# Tuning a nanobody against the catalytic subunit of YedYZ

The target is the molybdopterin-dependent catalytic subunit of the DMSO/TMAO reductase YedYZ from Spirosomataceae, or possibly one domain of it. The binder is a nanobody (VHH) of 121 residues.

Target sequence: MKNLLFICYFFFSIHSLYPQSRSESIAITGNVEIPLNLTIKDLQQMNVVSGTDFKVVNTSGEIRKEFKTYKGVLLNELLDKAKIVLQSPKEKGKIYFVATATDGYTAIFSYHEIFNNPAGDKVLVLFEENGKTIDKDGVFVLIAGTDKITGARHVKWLKSIEVKKL

Starting nanobody: QVQLVESGGGLVQAGGSLRLSCAASGFTFIILAVHWYRQAPGKEREWVAAINTGSGYTHYADSVKGRFTISRDNAKNTVYLQMNSLKPEDTAVYYCNVLVEVGEDEYDNYWGQGTQVTVSS

Predicted starting complex, target first:
Amino acid sequence: MKNLLFICYFFFSIHSLYPQSRSESIAITGNVEIPLNLTIKDLQQMNVVSGTDFKVVNTSGEIRKEFKTYKGVLLNELLDKAKIVLQSPKEKGKIYFVATATDGYTAIFSYHEIFNNPAGDKVLVLFEENGKTIDKDGVFVLIAGTDKITGARHVKWLKSIEVKKL
Amino acid sequence: QVQLVESGGGLVQAGGSLRLSCAASGFTFIILAVHWYRQAPGKEREWVAAINTGSGYTHYADSVKGRFTISRDNAKNTVYLQMNSLKPEDTAVYYCNVLVEVGEDEYDNYWGQGTQVTVSS
Repeated sequence: MKNLLFICYFFFSIHSLYPQSRSESIAITGNVEIPLNLTIKDLQQMNVVSGTDFKVVNTSGEIRKEFKTYKGVLLNELLDKAKIVLQSPKEKGKIYFVATATDGYTAIFSYHEIFNNPAGDKVLVLFEENGKTIDKDGVFVLIAGTDKITGARHVKWLKSIEVKKL
Repeated sequence: QVQLVESGGGLVQAGGSLRLSCAASGFTFIILAVHWYRQAPGKEREWVAAINTGSGYTHYADSVKGRFTISRDNAKNTVYLQMNSLKPEDTAVYYCNVLVEVGEDEYDNYWGQGTQVTVSS
């Protein structure tokens, strides 16, 4: 939510100069050389990954939602574009990523989970579900395709990924 | 209220130089990065260069490495793009984009109006 002036105002400032974004975007921030704020169009120009038959599964094993098809970009590619700050290779074990939704829902990934584990090949930021741009679940959705309980890291209304170091 | 004003564009012969400026005013938010983009007629917008305002790291598109330099003057709250050895292929409208943190885990960006750079052969 944008910071709006409180009620005690002059109408003119509100009407004149809201910051304008033509499309929603995803921010990649934190311990990176190049903080990014990417739109669907930006992701469409990267290496787009397509997949089929993703199921959102809760702790009971119940399928809550299903995508017959989906398109997105690997989280590791987004992080490579932002260029994680590493002063030495030993820091990799201290680096983690925090994906945050507009309502504060959060999923966390370690560096090695994303870059040194087959699981990382299935962590995607989606911009399309079932042949359409995403609407009811926001503009961007994160999935972790190798999770047993995929609903736990199904981040709808994804707004940011922050790179952190312990 | 936030304003971004690009300047420094113009007509220059191939091999020449220009320095673009992106002057920011009215910022009450933390600025995380400044990016330069360019867009030539009939083409998609192309990323050119960036500076991380916290760390000072700079990065460049391959097409401009060695010819363009991005820098910041903190006293003037201005980011520059020094463009040397200009080629006709550099002809475009150049835009600055400022990425800000507007709240806890909330981000936004601001675009300038653009400045035209035309490189004649």

Every structure and binding outcome here comes from computation, not from experiment. Residues are numbered sequentially along each chain, without an antibody numbering scheme.

The site centers on a target loop running from V32 to P35, together with strand residues A27, T29, L36, N37, K159 and S160. In the starting model, the nanobody's binding loops CDR1 and CDR2 gather around that target loop, while CDR3 lies across the strands. Each step applies one or two mutations to the best design so far.

## 1. Y107→F

In CDR3, Y107 rests against target A27, T29 and S160 and forms a hydrogen bond with T29. Mutating it to phenylalanine removes only the hydroxyl.

Predicted binding is about the same, so the starting design stays. The ring keeps its neighbors but loses the hydrogen bond, and a shifted pose adds contacts elsewhere, including a hydrogen bond from binder D105 to target S160. Either the hydroxyl contributes little or the new contacts make up for it.

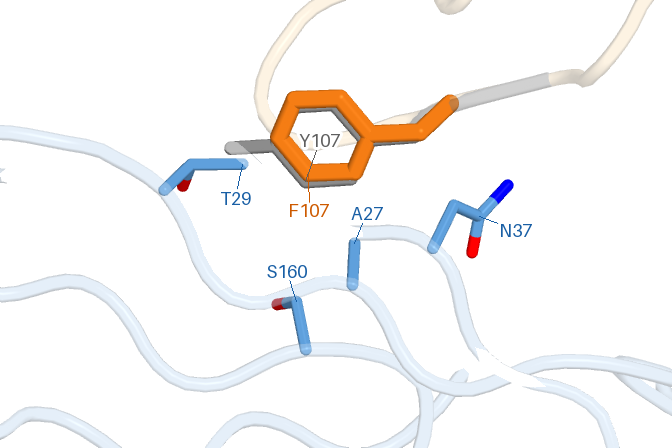
Y107→F beside target A27, T29, N37 and S160, with the old side chain in gray, the new one in orange and target residues in blue. These views use one predicted model apiece and draw its polar contacts as dashes; the description keeps to bonds found in a majority of the models.

## 2. Y57→R

Y57 of CDR2 lies against target E33. This step swaps its ring for positively charged arginine.

There is no real change in predicted binding, and the mutation is not kept. Arginine forms a salt bridge with E33, but the pose moves and binder N52 no longer rests on target P35. An exposed charge pair may gain little because both partners already interact well with water.

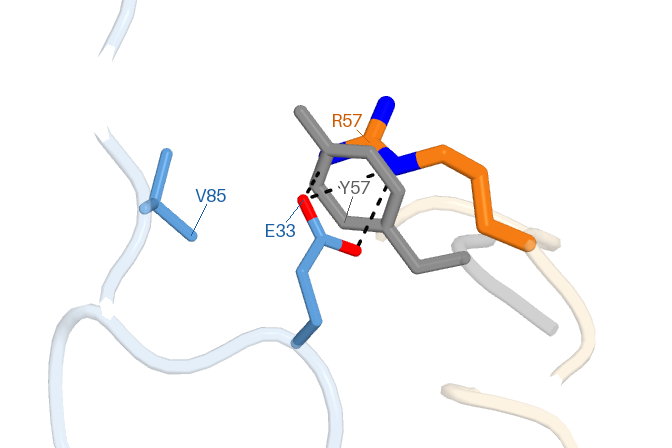
Y57→R with target E33 and V85.

## 3. Y107→Q and N109→E

Two CDR3 residues change together. Glutamine replaces Y107, which covers target A27, T29 and S160, and glutamate replaces N109, which only grazes target Q20 and N37.

Predicted binding is far weaker, and both mutations are dropped. The variant has no reliable bound arrangement from which to read contacts. Losing the ring is a plausible cause, though the added negative charge could also contribute.

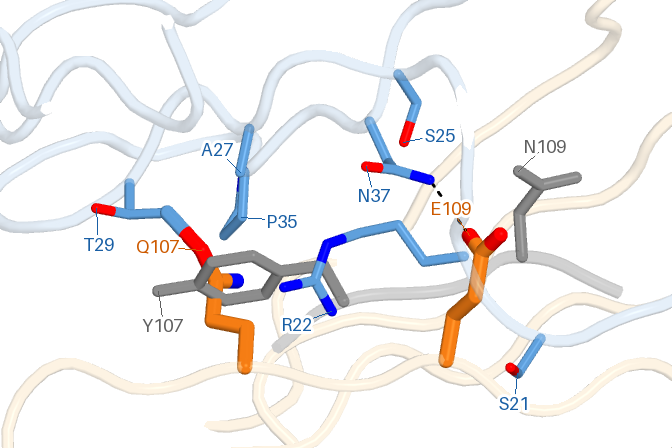
Y107→Q and N109→E among target residues including A27, T29, P35 and N37.

## 4. Y107→D and D108→V

Here aspartate takes the place of the ring over target A27, T29 and S160. Its CDR3 neighbor D108, in faint contact with target P19, S21 and N37, becomes valine.

The pair makes predicted binding much weaker and is discarded. No dependable pose emerges. A short, charged side chain probably makes a poor cover for this patch, but its effect cannot be separated from that of the valine.

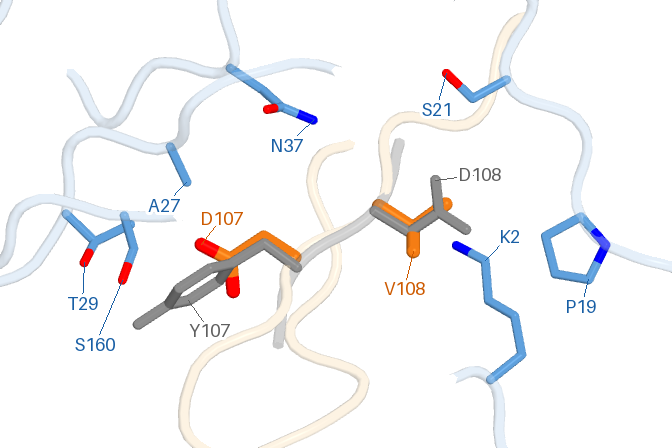
Y107→D and D108→V overlaid on the earlier pose, near target P19, S21, A27, T29, N37 and S160.

## 5. F29→V and H35→D

Both mutations fall in CDR1. F29 has no consistent contact with the target, whereas H35 makes a hydrogen bond to the backbone of target P35.

With predicted binding far weaker, the starting design remains in place. The model cannot position this variant with confidence. Proline's backbone offers only a carbonyl for hydrogen bonding, and aspartate normally has no hydrogen to donate to it. Shrinking F29 might also disturb the shape of CDR1.

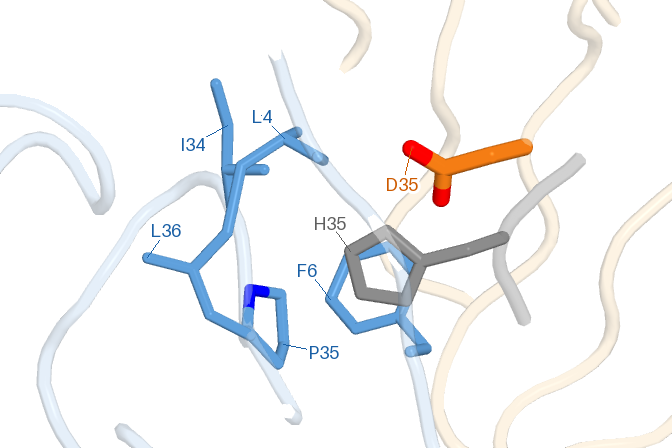
H35→D with target L4, F6, I34, P35 and L36.

## 6. D105→G

D105 in CDR3 forms a backbone hydrogen bond with target K159, while its acidic side chain sits close to target E162. Glycine removes that side chain.

Predicted binding is stronger, and this becomes the best design so far. The backbone bond survives, and the pose adjusts so that binder N109 settles against target N37. The likely benefit is relief of repulsion between negative charges, perhaps helped by glycine's flexibility. When a residue binds through its backbone, its side chain deserves a separate look.

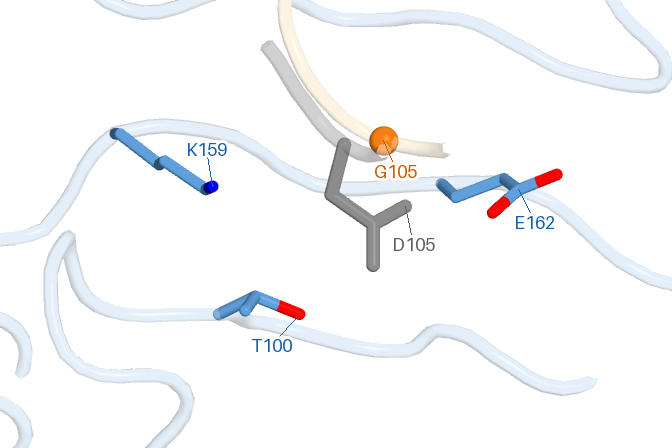
D105→G with target T100, K159 and E162.

## 7. L99→F and D108→A

L99 of CDR3 touches target P35, L36 and N37, and D108 now has no lasting target contact. They become phenylalanine and alanine, respectively.

Together they strengthen predicted binding, and both are carried forward. In a shifted pose, F99 keeps leucine's contacts and also reaches target A27 and T29, while A108 just brushes N37. The larger ring plausibly fills the space between the target's loop and strand, although removing the charge at 108 may matter too.

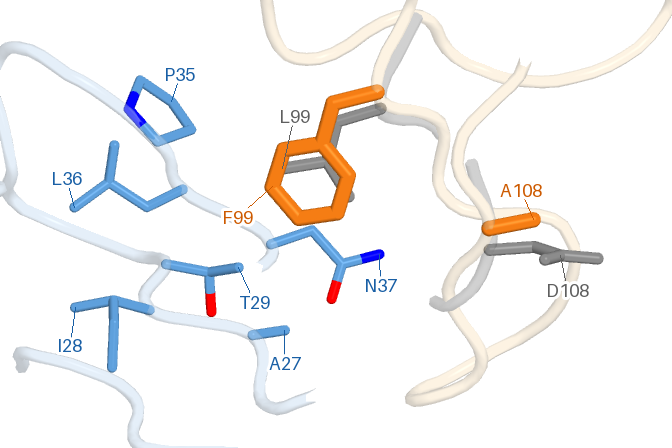
L99→F and D108→A with target A27, I28, T29, P35, L36 and N37.

## 8. Y57→D and N109→H

Binder Y57, which lies on target E33, changes to aspartate. At the same time N109, now against target N37, changes to histidine.

The result is far weaker predicted binding, so neither is kept. There is no trustworthy pose to inspect. Aspartate could be repelled by E33, histidine could crowd N37, or both effects could apply.

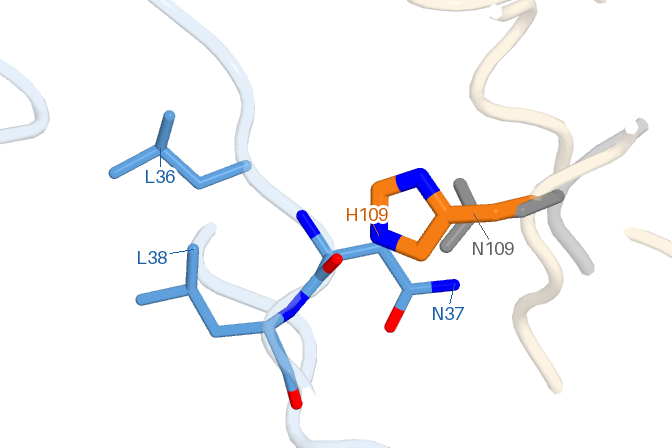
N109→H overlaid on the earlier pose, with target L36, N37 and L38.

## 9. H35→R

This step changes only H35, the CDR1 residue hydrogen-bonded to the backbone of target P35. Arginine is longer and carries a positive charge.

Predicted binding weakens sharply, and histidine stays. The variant finds no convincing placement on the target. Since arginine can also donate hydrogen bonds, the position seems to depend on size and geometry as well as on having a donor.

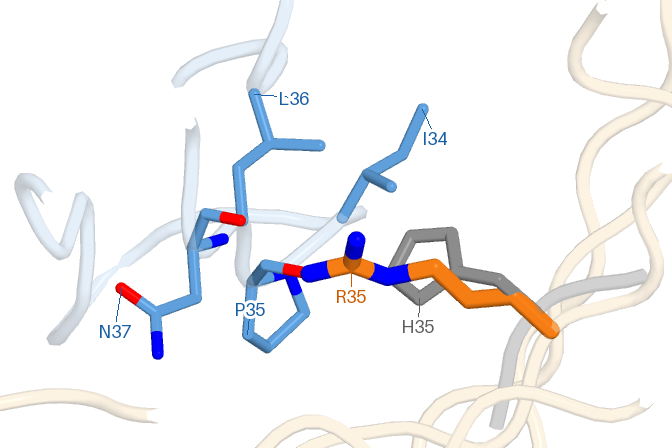
H35→R overlaid on the earlier pose, with target I34, P35, L36 and N37.

## 10. Y107→F

The mutation from step 1 returns in a remodelled CDR3. In the best design so far, Y107 still contacts target A27, T29 and S160, though without the hydrogen bond to T29.

Predicted binding is essentially unchanged, and tyrosine is retained. The pose shifts, but phenylalanine covers the same residues. Seeing this in two backgrounds suggests that the hydroxyl is dispensable.

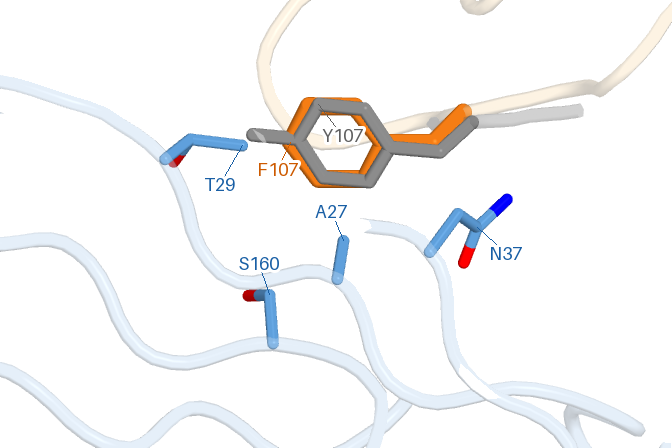
Y107→F with target A27, T29, N37 and S160.

## 11. T53→S

T53 sits in CDR2 and makes no regular contact with the target. Serine keeps its hydroxyl and removes its methyl group.

Predicted binding is weaker, so the mutation is set aside. Serine also stays out of steady contact, and hydrogen bonds appear from binder R45 to target Q45 and from binder N109 to target N37. These contacts do not explain the loss. One possibility is that branched threonine helps hold CDR2 in shape.

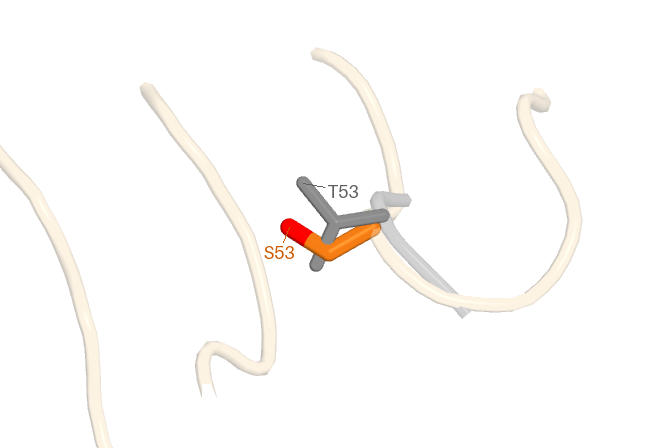
T53→S, with no target residue near enough to be drawn.

## 12. N109→S

Binder N109 leans on target N37. Serine offers a shorter polar side chain at this CDR3 position.

The change gives stronger predicted binding and joins the best design so far. S109 forms a hydrogen bond with N37, where asparagine simply touched it. The small hydroxyl probably sits at a comfortable bonding distance without crowding its partner.

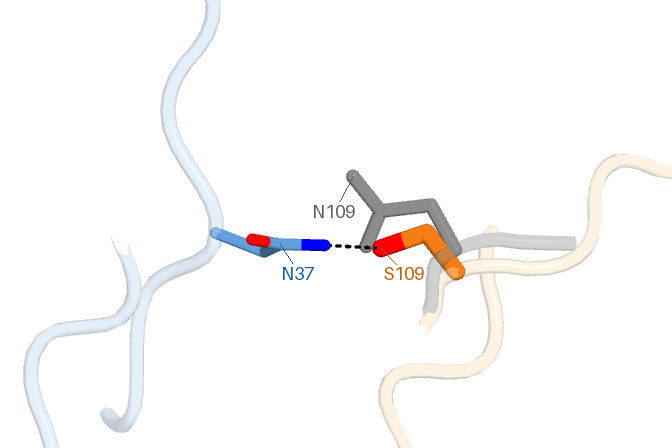
N109→S with target N37.

## 13. A50→P

A50 of CDR2 is at the edge of contact with target I34. Proline adds nonpolar bulk and restricts the backbone.

Predicted binding holds about level, and alanine stays. P50 rests on I34, and binder W47 gains contact with target I34, L36 and K81. Meanwhile, binder N52 loses its hydrogen bond to the backbone of target V32, and binder H59 lets go of target E33. The gains and losses appear to cancel.

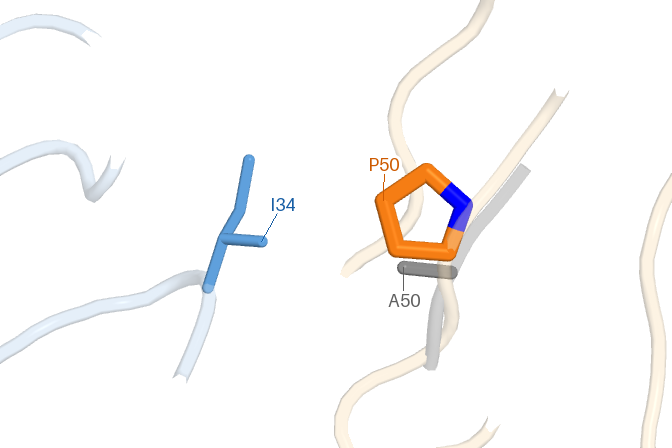
A50→P with target I34.

## 14. L32→Y

In CDR1, L32 sits against the ring of target P35. The mutation introduces a larger, aromatic side chain.

Much weaker predicted binding follows, and leucine is kept. No reliable complex is modelled. Aromatic rings often pair well with proline, but binder A33, N52 and F99 also surround this one, so tyrosine may lack room.

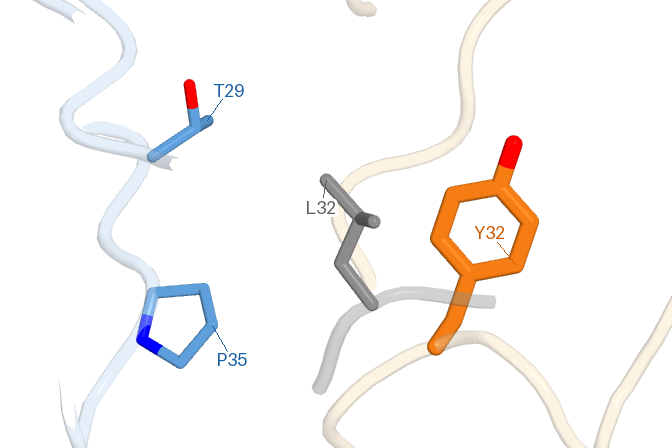
L32→Y overlaid on the earlier pose, with target T29 and P35.

## 15. Y107→G

Binder Y107 covers target A27, T29 and S160, and in the current model it again hydrogen-bonds to T29. Glycine deletes the whole side chain.

Predicted binding becomes far weaker, and the mutation is rejected. G107 only skims target R22, A27 and T29. Farther away, binder L32 and N52 lose contact with target P35, although CDR2 picks up contacts with target E33 and I34. The ring may help seat the whole nanobody, and glycine could also loosen CDR3.

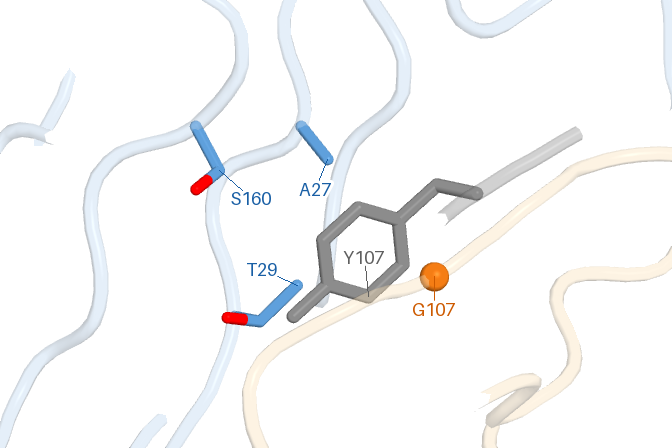
Y107→G with target A27, T29 and S160.

## 16. Y107→N

The same tyrosine, spanning target A27, T29 and S160, now becomes the smaller, polar asparagine.

This variant's predicted binding is weaker, so Y107 remains. N107 touches only A27. The loss is milder than with glycine, while phenylalanine costs essentially nothing, which suggests that surface coverage is what counts here.

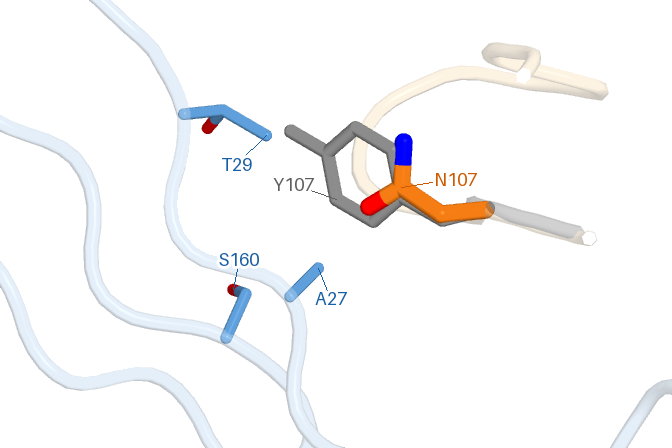
Y107→N with target A27, T29 and S160.

## 17. S109→R

Binder S109 holds a hydrogen bond to target N37. Arginine puts a long, charged side chain in its place.

Predicted binding is far weaker, and serine stays. Yet R109 lies against N37, hydrogen-bonds to its backbone and forms a salt bridge with target D42, so the contacts alone do not account for the outcome. Confining a flexible side chain and stripping water from its charge may cost more than these interactions return.

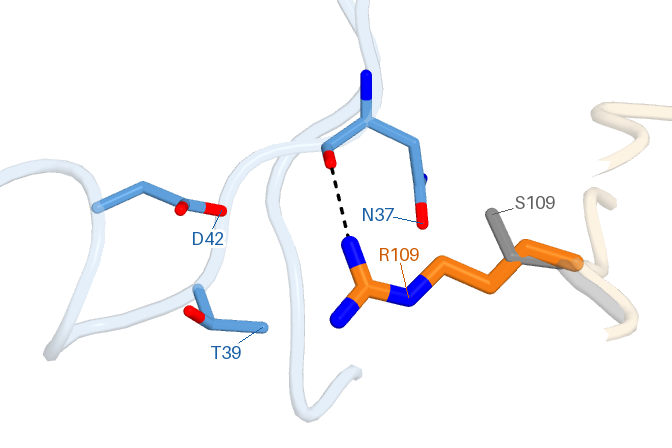
S109→R with target N37, T39 and D42.

## 18. N52→K and S109→H

N52 of CDR2 hydrogen-bonds to the backbone of target V32 and E33 and touches P35. It becomes lysine, while binder S109, the partner of target N37, becomes histidine.

The combination leaves predicted binding much weaker and is not adopted. The model yields no credible pose. Lysine is unlikely to reproduce asparagine's close backbone bonds, and histidine may be too bulky, but neither mutation is tested alone.

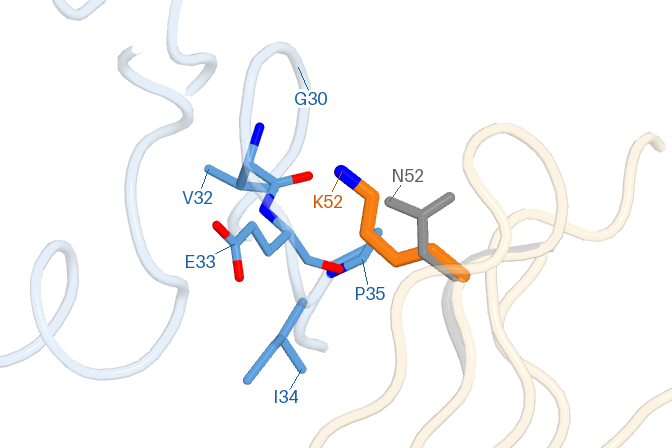
N52→K overlaid on the earlier pose, with target G30, V32, E33, I34 and P35.

## The resulting design and what the target favors

The best design overall comes from step 12 and carries L99→F, D105→G, D108→A and N109→S, all in CDR3. Its predicted binding is far stronger than that of the starting nanobody, and its interface is modelled with confidence.

Final nanobody: QVQLVESGGGLVQAGGSLRLSCAASGFTFIILAVHWYRQAPGKEREWVAAINTGSGYTHYADSVKGRFTISRDNAKNTVYLQMNSLKPEDTAVYYCNVFVEVGEGEYASYWGQGTQVTVSS

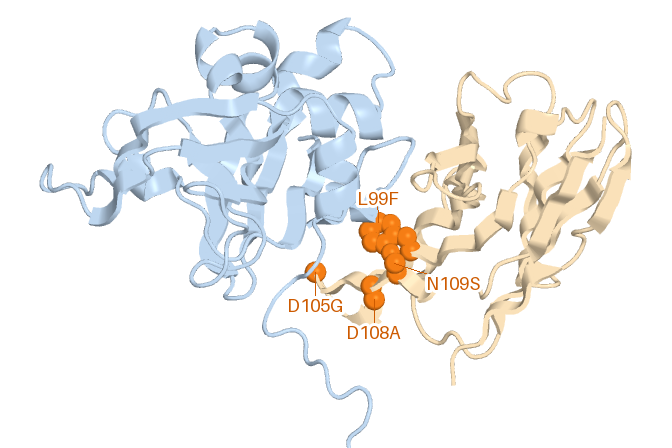
The whole final complex, with the target in pale blue, the binder in pale orange and the side chains that differ from the start as orange spheres.

Around target P35, the predictions favor keeping the original arrangement: compact nonpolar side chains at binder L32 and A33, with H35 and N52 hydrogen-bonding to the target backbone. Binder Y57 and H59 flank target E33, and T53 is preferred to serine despite making no steady contact. The final model also has salt bridges from binder R45 to target D42 and from binder E106 to target K159, though no step tests them.

Along the strands, the predictions favor aromatic cover over target A27 and T29. Tyrosine or phenylalanine serves at binder position 107, and phenylalanine at 99 is favored in combination with alanine at 108. Small residues suit the nearby binder positions: glycine at 105 keeps the backbone bond to target K159, and serine at 109 bonds to target N37.

The predictions argue against an acidic side chain near target E162, against losing the ring at binder position 107, and against tyrosine at 32 or arginine at 35 or 109. Neither arginine mutation that forms a salt bridge strengthens predicted binding, so this site appears to reward a close fit more than additional charge pairs.